The target is the Type II secretion system protein GspG C-terminal domain-containing protein from a Candidatus Saccharibacteria bacterium.

Target sequence: MVFIALPALQRNQRDTQRKNDLNRELTAVRNYQANNKNQVPTGNWRVIFASYLNPDNNSEFKDPDGSDYDFSGTNYTAANGEYIRKRKHDNGQSLIIVYWGASCGEGKLQQKQGNNSIALSMTLDGGGVYCVNN

Starting binder sequence: DDVRYARILLDAADEAEDKGDSEEVVRIYREFLEEYGSKMSRFLLKAVRQSYAEALEDAREEEAARQ

A model of the two together, with the target as the first chain:
Amino acid sequence: MVFIALPALQRNQRDTQRKNDLNRELTAVRNYQANNKNQVPTGNWRVIFASYLNPDNNSEFKDPDGSDYDFSGTNYTAANGEYIRKRKHDNGQSLIIVYWGASCGEGKLQQKQGNNSIALSMTLDGGGVYCVNN
Amino acid sequence: DDVRYARILLDAADEAEDKGDSEEVVRIYREFLEEYGSKMSRFLLKAVRQSYAEALEDAREEEAARQ
Repeated sequence: MVFIALPALQRNQRDTQRKNDLNRELTAVRNYQANNKNQVPTGNWRVIFASYLNPDNNSEFKDPDGSDYDFSGTNYTAANGEYIRKRKHDNGQSLIIVYWGASCGEGKLQQKQGNNSIALSMTLDGGGVYCVNN
Repeated sequence: DDVRYARILLDAADEAEDKGDSEEVVRIYREFLEEYGSKMSRFLLKAVRQSYAEALEDAREEEAARQ
């Protein structure tokens, strides 16, 4: 009994950690906004995300399967309003997708005007896309 | 503290990138890696090294385009 249920429990625990990690990144975005006139990170945004989330060795930001996270950037228009449903980069890193000009919607993105809106998503082991937005 | 100063360098690199000054981006990231490479997280260093490699390629392309 216990051994049969263990893989599903471990999968759920990994996806819970992934959701926590995505919410940590959303918090880092909001901290950036507080310091930057409510603007979302652009330009050198991968470095900005990293520097606000995990600048030193006092915490870990890594997929529970042991892989590093990789950020992939797009926007509402380039994504055609659709979630990217890819969990892994070809190099094996776990994808976090960043969507400028978007917010989370049921089954698809919602378009947001201006330069203050960002959505973040992951595809989960248990299926589906988990999305958070500022 | 080291995190605050390191962030100042990273902000300067971002400003240089906005201006399209890839040689300046390269110089700033080189300084960051030399001064803070042993003090910052692996996650941040990975992101910086990736951006540094991109800036090096951009600087080479900018040099070639001036011919």

Every structure and outcome described here was computed, and none was measured in a laboratory.

## Trial 1: D14N+D18R

My guess from the prediction was that D14N+D18R strengthened binding relative to the starting design. On the binder's first helix, D14 had hydrogen-bonded to the backbone of target N44. N14 kept that bond, added one to the backbone of target T42, and packed against target G43, N44 and I48. Binder R18 reached target T42, whereas D18 had made no lasting contact. Elsewhere, binder K46 traded its hydrogen bonds for a salt bridge with target D68.

Asparagine and arginine can donate hydrogen bonds where aspartate only accepts them, which may suit this target loop. Both swaps were carried forward.

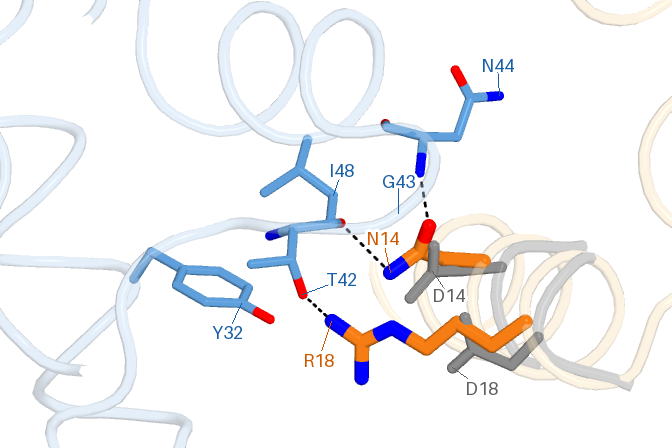
D14N+D18R near target T42, G43, N44 and I48, with old side chains in gray, new ones in orange and target residues in blue. Dashes in these pictures mark polar contacts in a single prediction; the discussion ignores those that don't recur across predictions.

## Trial 2: M40H+R42Y

From what the model said, M40H+R42Y likely diminished binding greatly. Binder M40, in a loop, had only grazed target P55, D56 and N57, and H40 made no steady contact. On the third helix, binder R42 had formed a salt bridge with target D68, despite lying near the positive target K62. Y42 still hydrogen-bonded to D68 but lacked the charge attraction, a possible cause of the decline. Binder N14 and R18 also lost their bonds to target T42. Neither swap was kept.

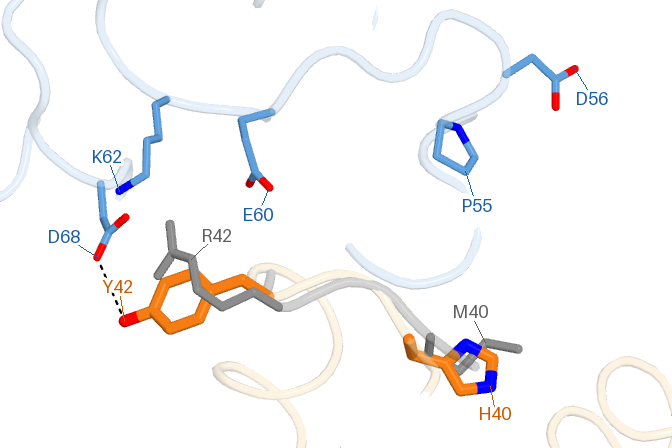
M40H+R42Y near target P55, D56, K62 and D68.

## Trial 3: K39R+M40N

Predicted affinity after K39R+M40N was reduced. Binder K39, at the end of the second helix, had brushed target D56, and neither R39 nor N40 held a contact. Nearby, binder S41 lost its hydrogen bond to the backbone of target N54, and farther away binder N14 lost its bond to target T42. These peripheral positions may help set the shape of the binder's loop. The best design so far stayed as it was.

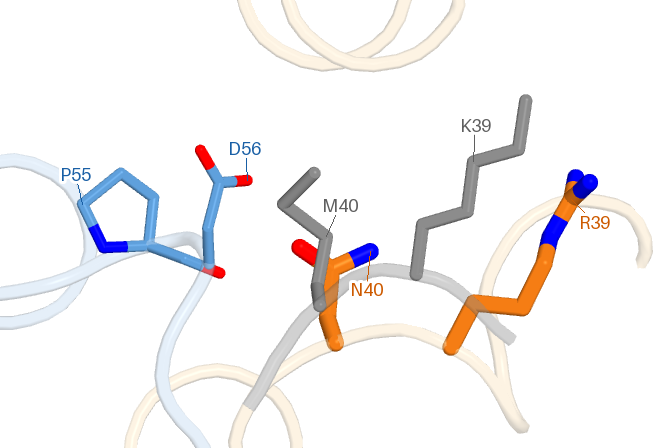
K39R+M40N beside target P55 and D56.

## Trial 4: R7E+S51D

My reading of the prediction was that R7E+S51D weakened binding severely. Binder R7, on the first helix, had hydrogen-bonded to the backbone of target S51 and lain against target Y52, while E7 did neither. On the third helix, the binder's own S51 had hydrogen-bonded to target N44, but D51 merely packed on target V47. The binder shifted, plausibly because both helices had lost a polar anchor, and the pair was discarded.

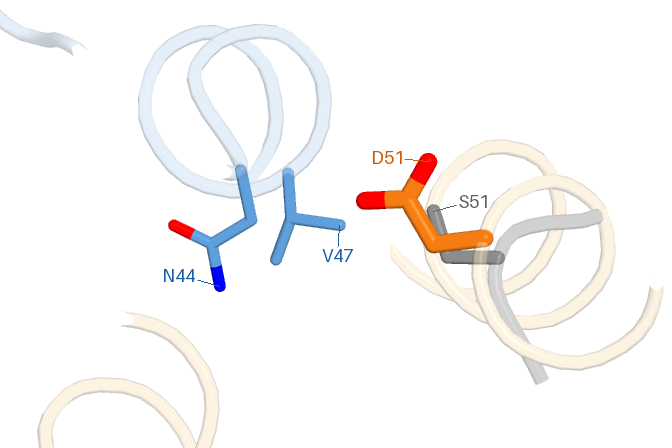
The binder's S51D swap beside target N44 and V47.

## Trial 5: Y29L+S41N

According to the model, Y29L+S41N likely diminished binding. Binder Y29, on the second helix, had hydrogen-bonded to target N44, which leucine, lacking a hydroxyl, could only skim. Binder S41 had nestled against target N54 and D56, bonding to the backbones of N54 and P55. N41 kept no stable contact, suggesting that this close approach suited a small serine. Either loss could explain the result, and neither swap was retained.

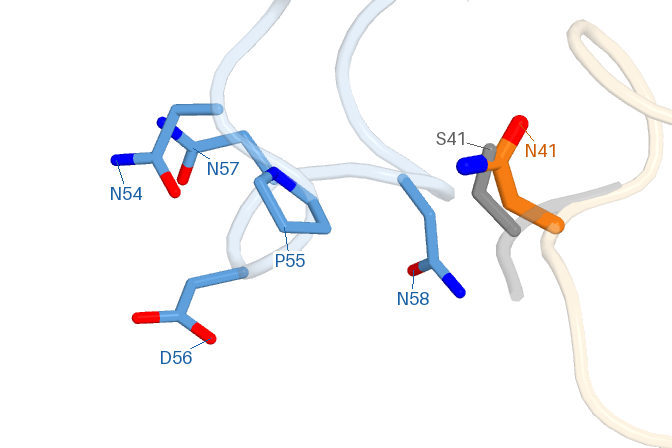
S41N beside the target loop from N54 to N58.

## Trial 6: N14W+R18T

Modelled affinity after N14W+R18T fell sharply against the best design so far. The variant had no reliable placement on the target, so its contacts could not be read. Tryptophan was probably too bulky for the spot where binder N14 met the backbone of target T42 and N44, and threonine may have been too short to replace binder R18's bond to T42. Both swaps were dropped.

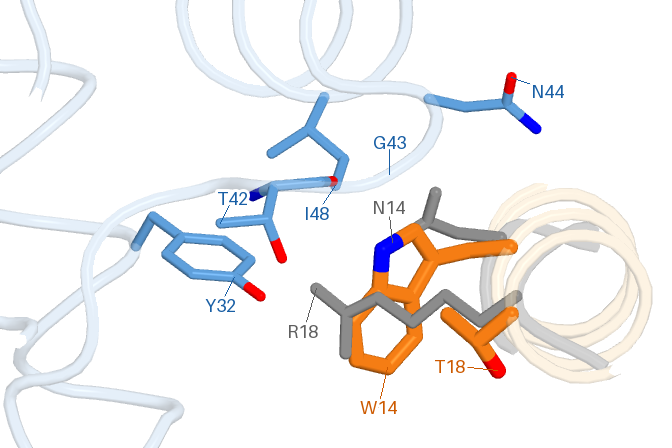
N14W+R18T near target Y32, T42, N44 and I48.

## Trial 7: R4E+A47D

My guess, going by the model, was that R4E+A47D strengthened binding. Binder position 4, on the first helix, had no steady target contact before or after. On the third helix, binder D47 packed on target V47, as alanine had. New hydrogen bonds appeared elsewhere, from binder D11 to target N36, binder N14 to target Y32, and binder R18 to the backbone of target V40. Binder F43 lost touch with target F61, and binder K46 lost its salt bridge.

The swapped residues' own contacts did not explain the gain, though a more negative binder may have settled differently near target R46. Both swaps joined the best design so far.

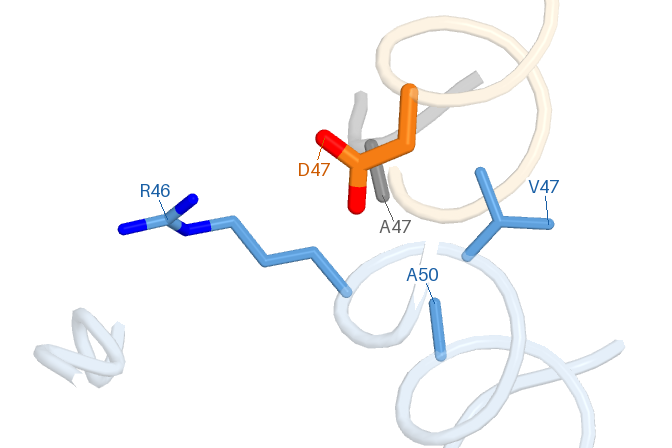
A47D beside target R46, V47 and A50.

## Trial 8: R7K+R42K

The model indicated that R7K+R42K likely cost much of the binding, and it could not place the variant with confidence. Binder R7 had engaged target S51 and Y52, and binder R42 had paired with target D68. Lysine preserves the charge but lacks arginine's flat guanidinium group, with its several hydrogen-bond donors. Charge alone therefore seemed insufficient at one or both positions. The arginines stayed.

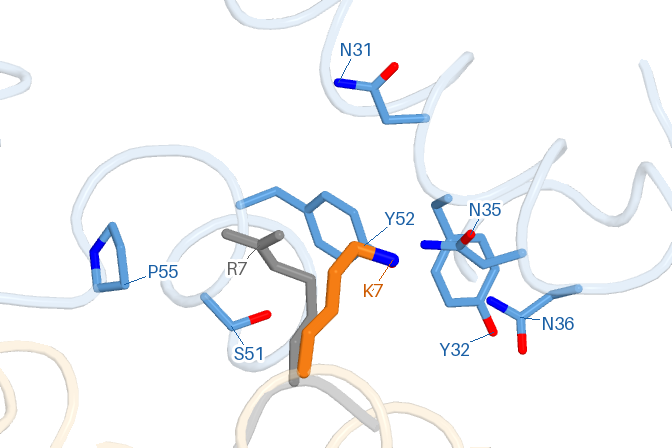
R7K near target S51, Y52 and P55, with the variant laid onto the earlier design's pose.

## Trial 9: D11A+E15D

Computed affinity after D11A+E15D was greatly reduced, with no dependable binding pose. On the first helix, binder D11 had packed on target Y32 and hydrogen-bonded to target N36 and Y52, bonds that an alanine side chain cannot make. Binder E15 had only grazed target Q39. Losing D11 was thus the likelier cause, although the swaps were not tested apart. Neither was carried forward.

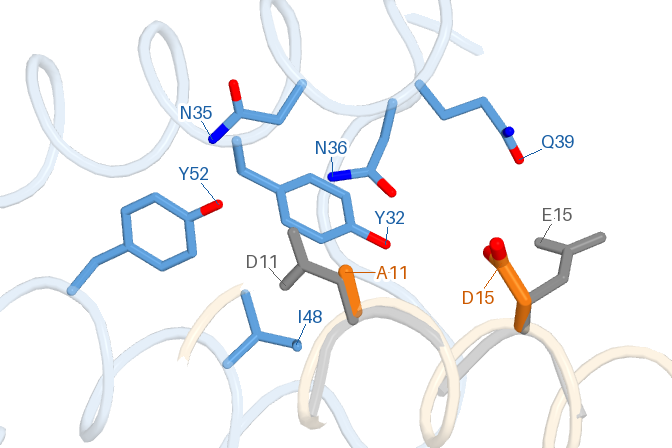
D11A+E15D near target Y32, N36, Q39 and Y52, with the variant laid onto the earlier design's pose.

## Trial 10: N14H+E15R

I took the prediction to mean that N14H+E15R weakened binding drastically. Binder N14 had been bonding to target Y32 and the backbone of T42 and N44 while resting on target I48. Histidine is also polar, but its ring may not have fitted that arrangement. E15R reversed a charge at the edge of the site and could have contributed. The variant's position on the target was uncertain, and it was set aside.

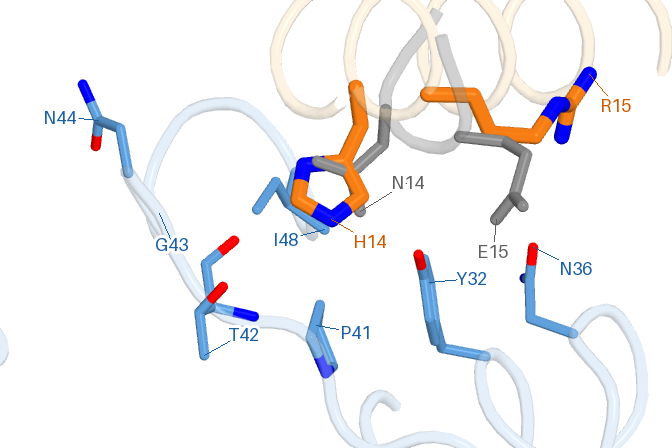
N14H+E15R near target Y32, T42, N44 and I48.

## Trial 11: E17F+Q50I

From what the model said, E17F+Q50I likely enhanced binding greatly. On the first helix, binder F17 packed on target G43 and N44, just as E17 had. On the third helix, neither Q50 nor I50 of the binder held a target contact. Binder R18 lost its bond to the backbone of target V40.

These contacts did not account for so large a gain. An aromatic ring may cover the exposed backbone at a glycine better than a carboxylate, which is costly to take out of water, and isoleucine may have affected the binder's own packing. The pair became part of the best design so far.

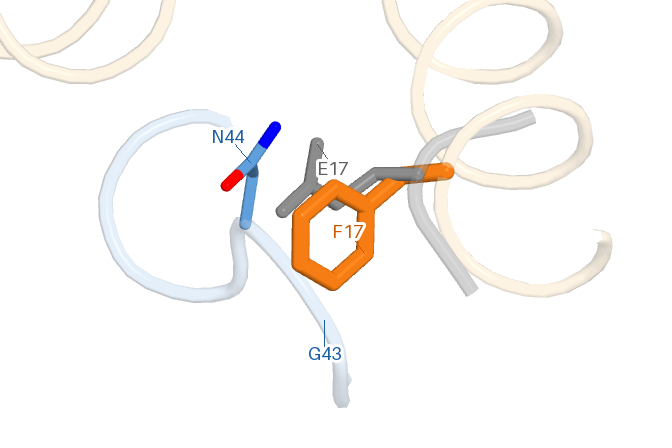
E17F against target G43 and N44.

## Trial 12: F17Q+L44H

Expected affinity after F17Q+L44H dropped steeply. Binder Q17 no longer held against target G43 and N44. On the third helix, binder L44 had packed among target A50, S51 and P55, whereas H44 lay against target R46 instead. Binder D47 gained a salt bridge with R46, but binder N14 and R18 lost hydrogen bonds. Giving up two nonpolar contact residues apparently outweighed the new charge pair, and the swaps were rejected.

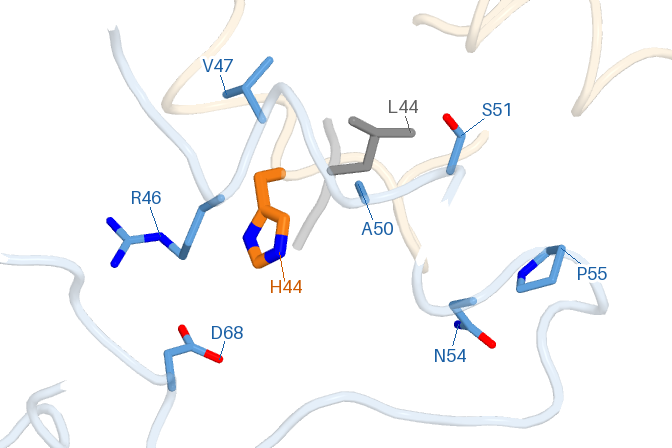
L44H near target R46, A50, S51 and P55.

## Trial 13: R7Y+S51L

My guess from the computed result was that R7Y+S51L weakened binding greatly. No trustworthy pose emerged. Tyrosine may have been unable to reproduce binder R7's combination of a bond to the target's S51 backbone and packing on target Y52. The binder's S51 had by now only lightly touched target N44 and V47, but leucine could have crowded them. Neither swap was kept.

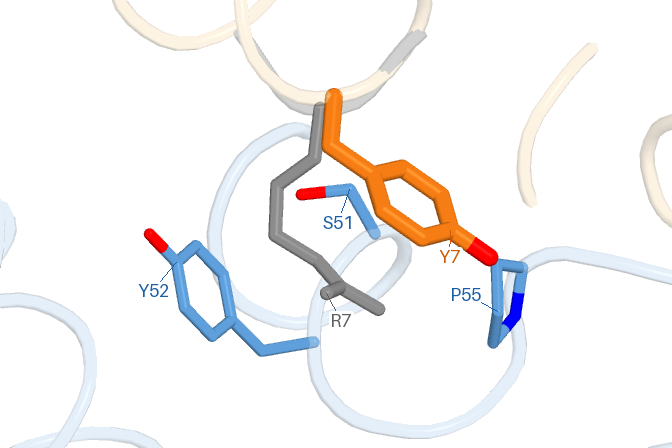
R7Y near target S51, Y52 and P55, with the variant laid onto the earlier design's pose.

## Trial 14: R18K+D47A

In the model's view, R18K+D47A likely diminished binding by a wide margin. Binder R18 had hydrogen-bonded to target Y32, Q39 and T42. K18 kept only the bond to T42, while packing there and on target G43. Binder A47 touched target R46 and V47 as D47 had, but the pose moved, and binder V3 and L10 lost their packing.

Alanine had served at position 47 in earlier designs, so I suspected the lost arginine network, although removing the acid near target R46 may also have mattered. R18 and D47 remained.

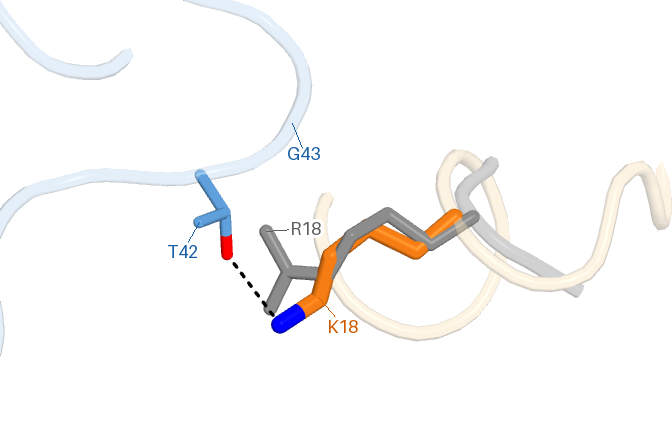
R18K near target T42 and G43, with the old binder laid onto the new pose.

## Trial 15: R7E+N14F

Predicted affinity after R7E+N14F was far lower, and the model found no convincing placement. Glutamate could not donate binder R7's hydrogen bond to the backbone of target S51. Phenylalanine offered no polar group to replace binder N14's bonds to target Y32, T42 and N44. Either change might have been enough, and both were discarded.

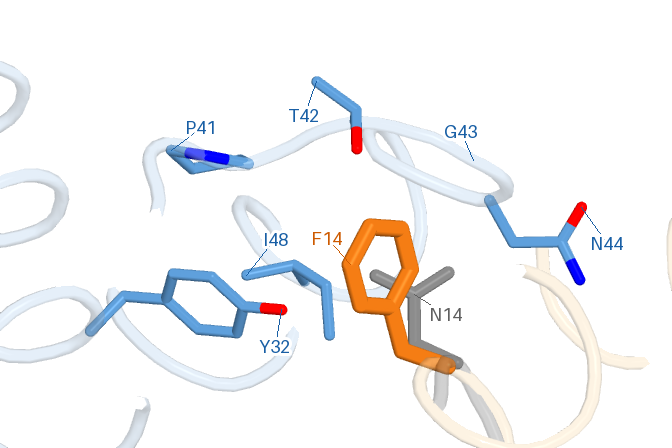
N14F near target Y32, T42, N44 and I48, with the variant laid onto the earlier design's pose.

## Trial 16: R18E+S41D

My reading of the model was that R18E+S41D weakened binding severely. Like lysine, binder E18 bonded to target T42 and packed on T42 and G43, but missed Y32 and Q39. Binder D41 lost serine's hold on target N54, P55 and D56, perhaps through its larger size, as with asparagine, and perhaps also through repulsion from D56. The binder shifted, and its R7 lost the bond to target S51. The best design so far was unchanged.

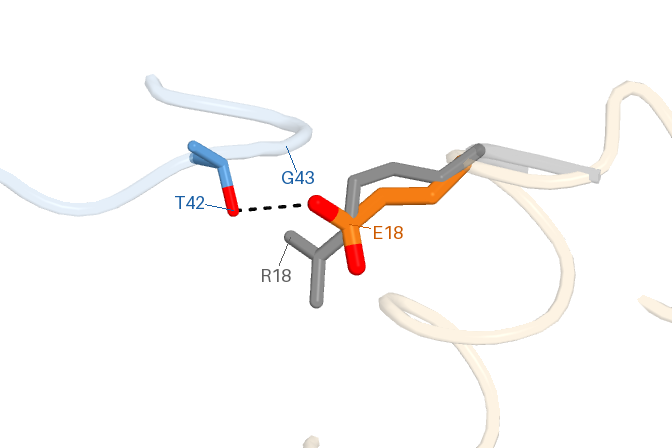
R18E near target T42 and G43, with the old binder laid onto the new pose.

## Trial 17: L10T+N14L

The model suggested that L10T+N14L likely diminished binding greatly, leaving no well-defined pose. Binder L10 had packed on target V47 from the first helix, and threonine offered less nonpolar surface. Leucine at binder position 14 was close to asparagine in size but could form no side-chain hydrogen bonds, hinting that polarity mattered there as well as fit. Neither swap was kept.

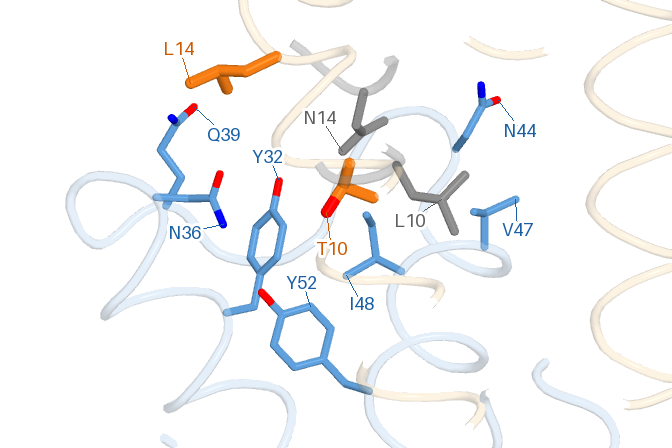
L10T+N14L near target Y32, N44, V47 and I48, with the variant laid onto the earlier design's pose.

## What the predictions favored

The best design overall came from trial 11 and carried R4E+D14N+E17F+D18R+A47D+Q50I. It had a confidently modelled interface and was predicted to bind far better than the starting design.

Final binder sequence: DDVEYARILLDAANEAFRKGDSEEVVRIYREFLEEYGSKMSRFLLKDVRISYAEALEDAREEEAARQ

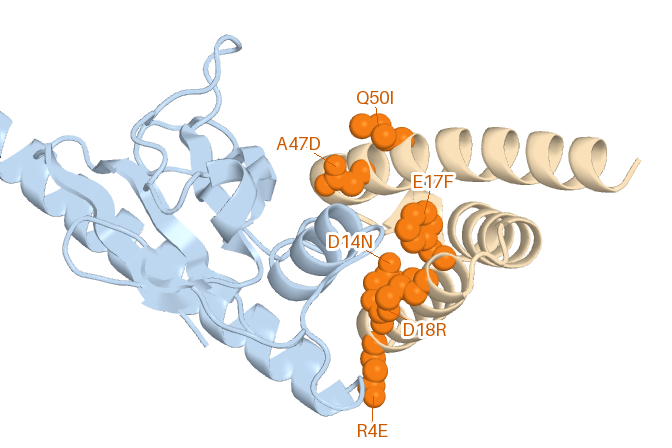
The final complex, with the target in pale blue, the binder in pale orange and side chains that differ from the start as orange spheres.

Because swaps came in pairs, individual preferences remained inferences. On the binder's first helix, the predictions favored a row of well-matched polar side chains: R7 at target S51 and Y52, D11 at target N36 and Y52, a compact N14 at target Y32 and the T42 to N44 backbone, and R18 spanning target Y32, Q39 and T42.

They also favored nonpolar packing, with binder F17 over target G43 and N44, binder L10 and V48 on target V47, and binder F43 and L44 around target A50. Binder Y29's hydroxyl at target N44, a small S41 against the target's N54 to D56 loop, a positive R42 at target D68 and an acidic D47 near target R46 completed the preferred surface.

The changes to avoid, by these predictions, were rings or nonpolar groups at binder position 14, larger residues at 41, polar replacements for L10, F17 or L44, removal of the D11 carboxylate, and replacement of the arginines at 7, 18 and 42, even by lysine.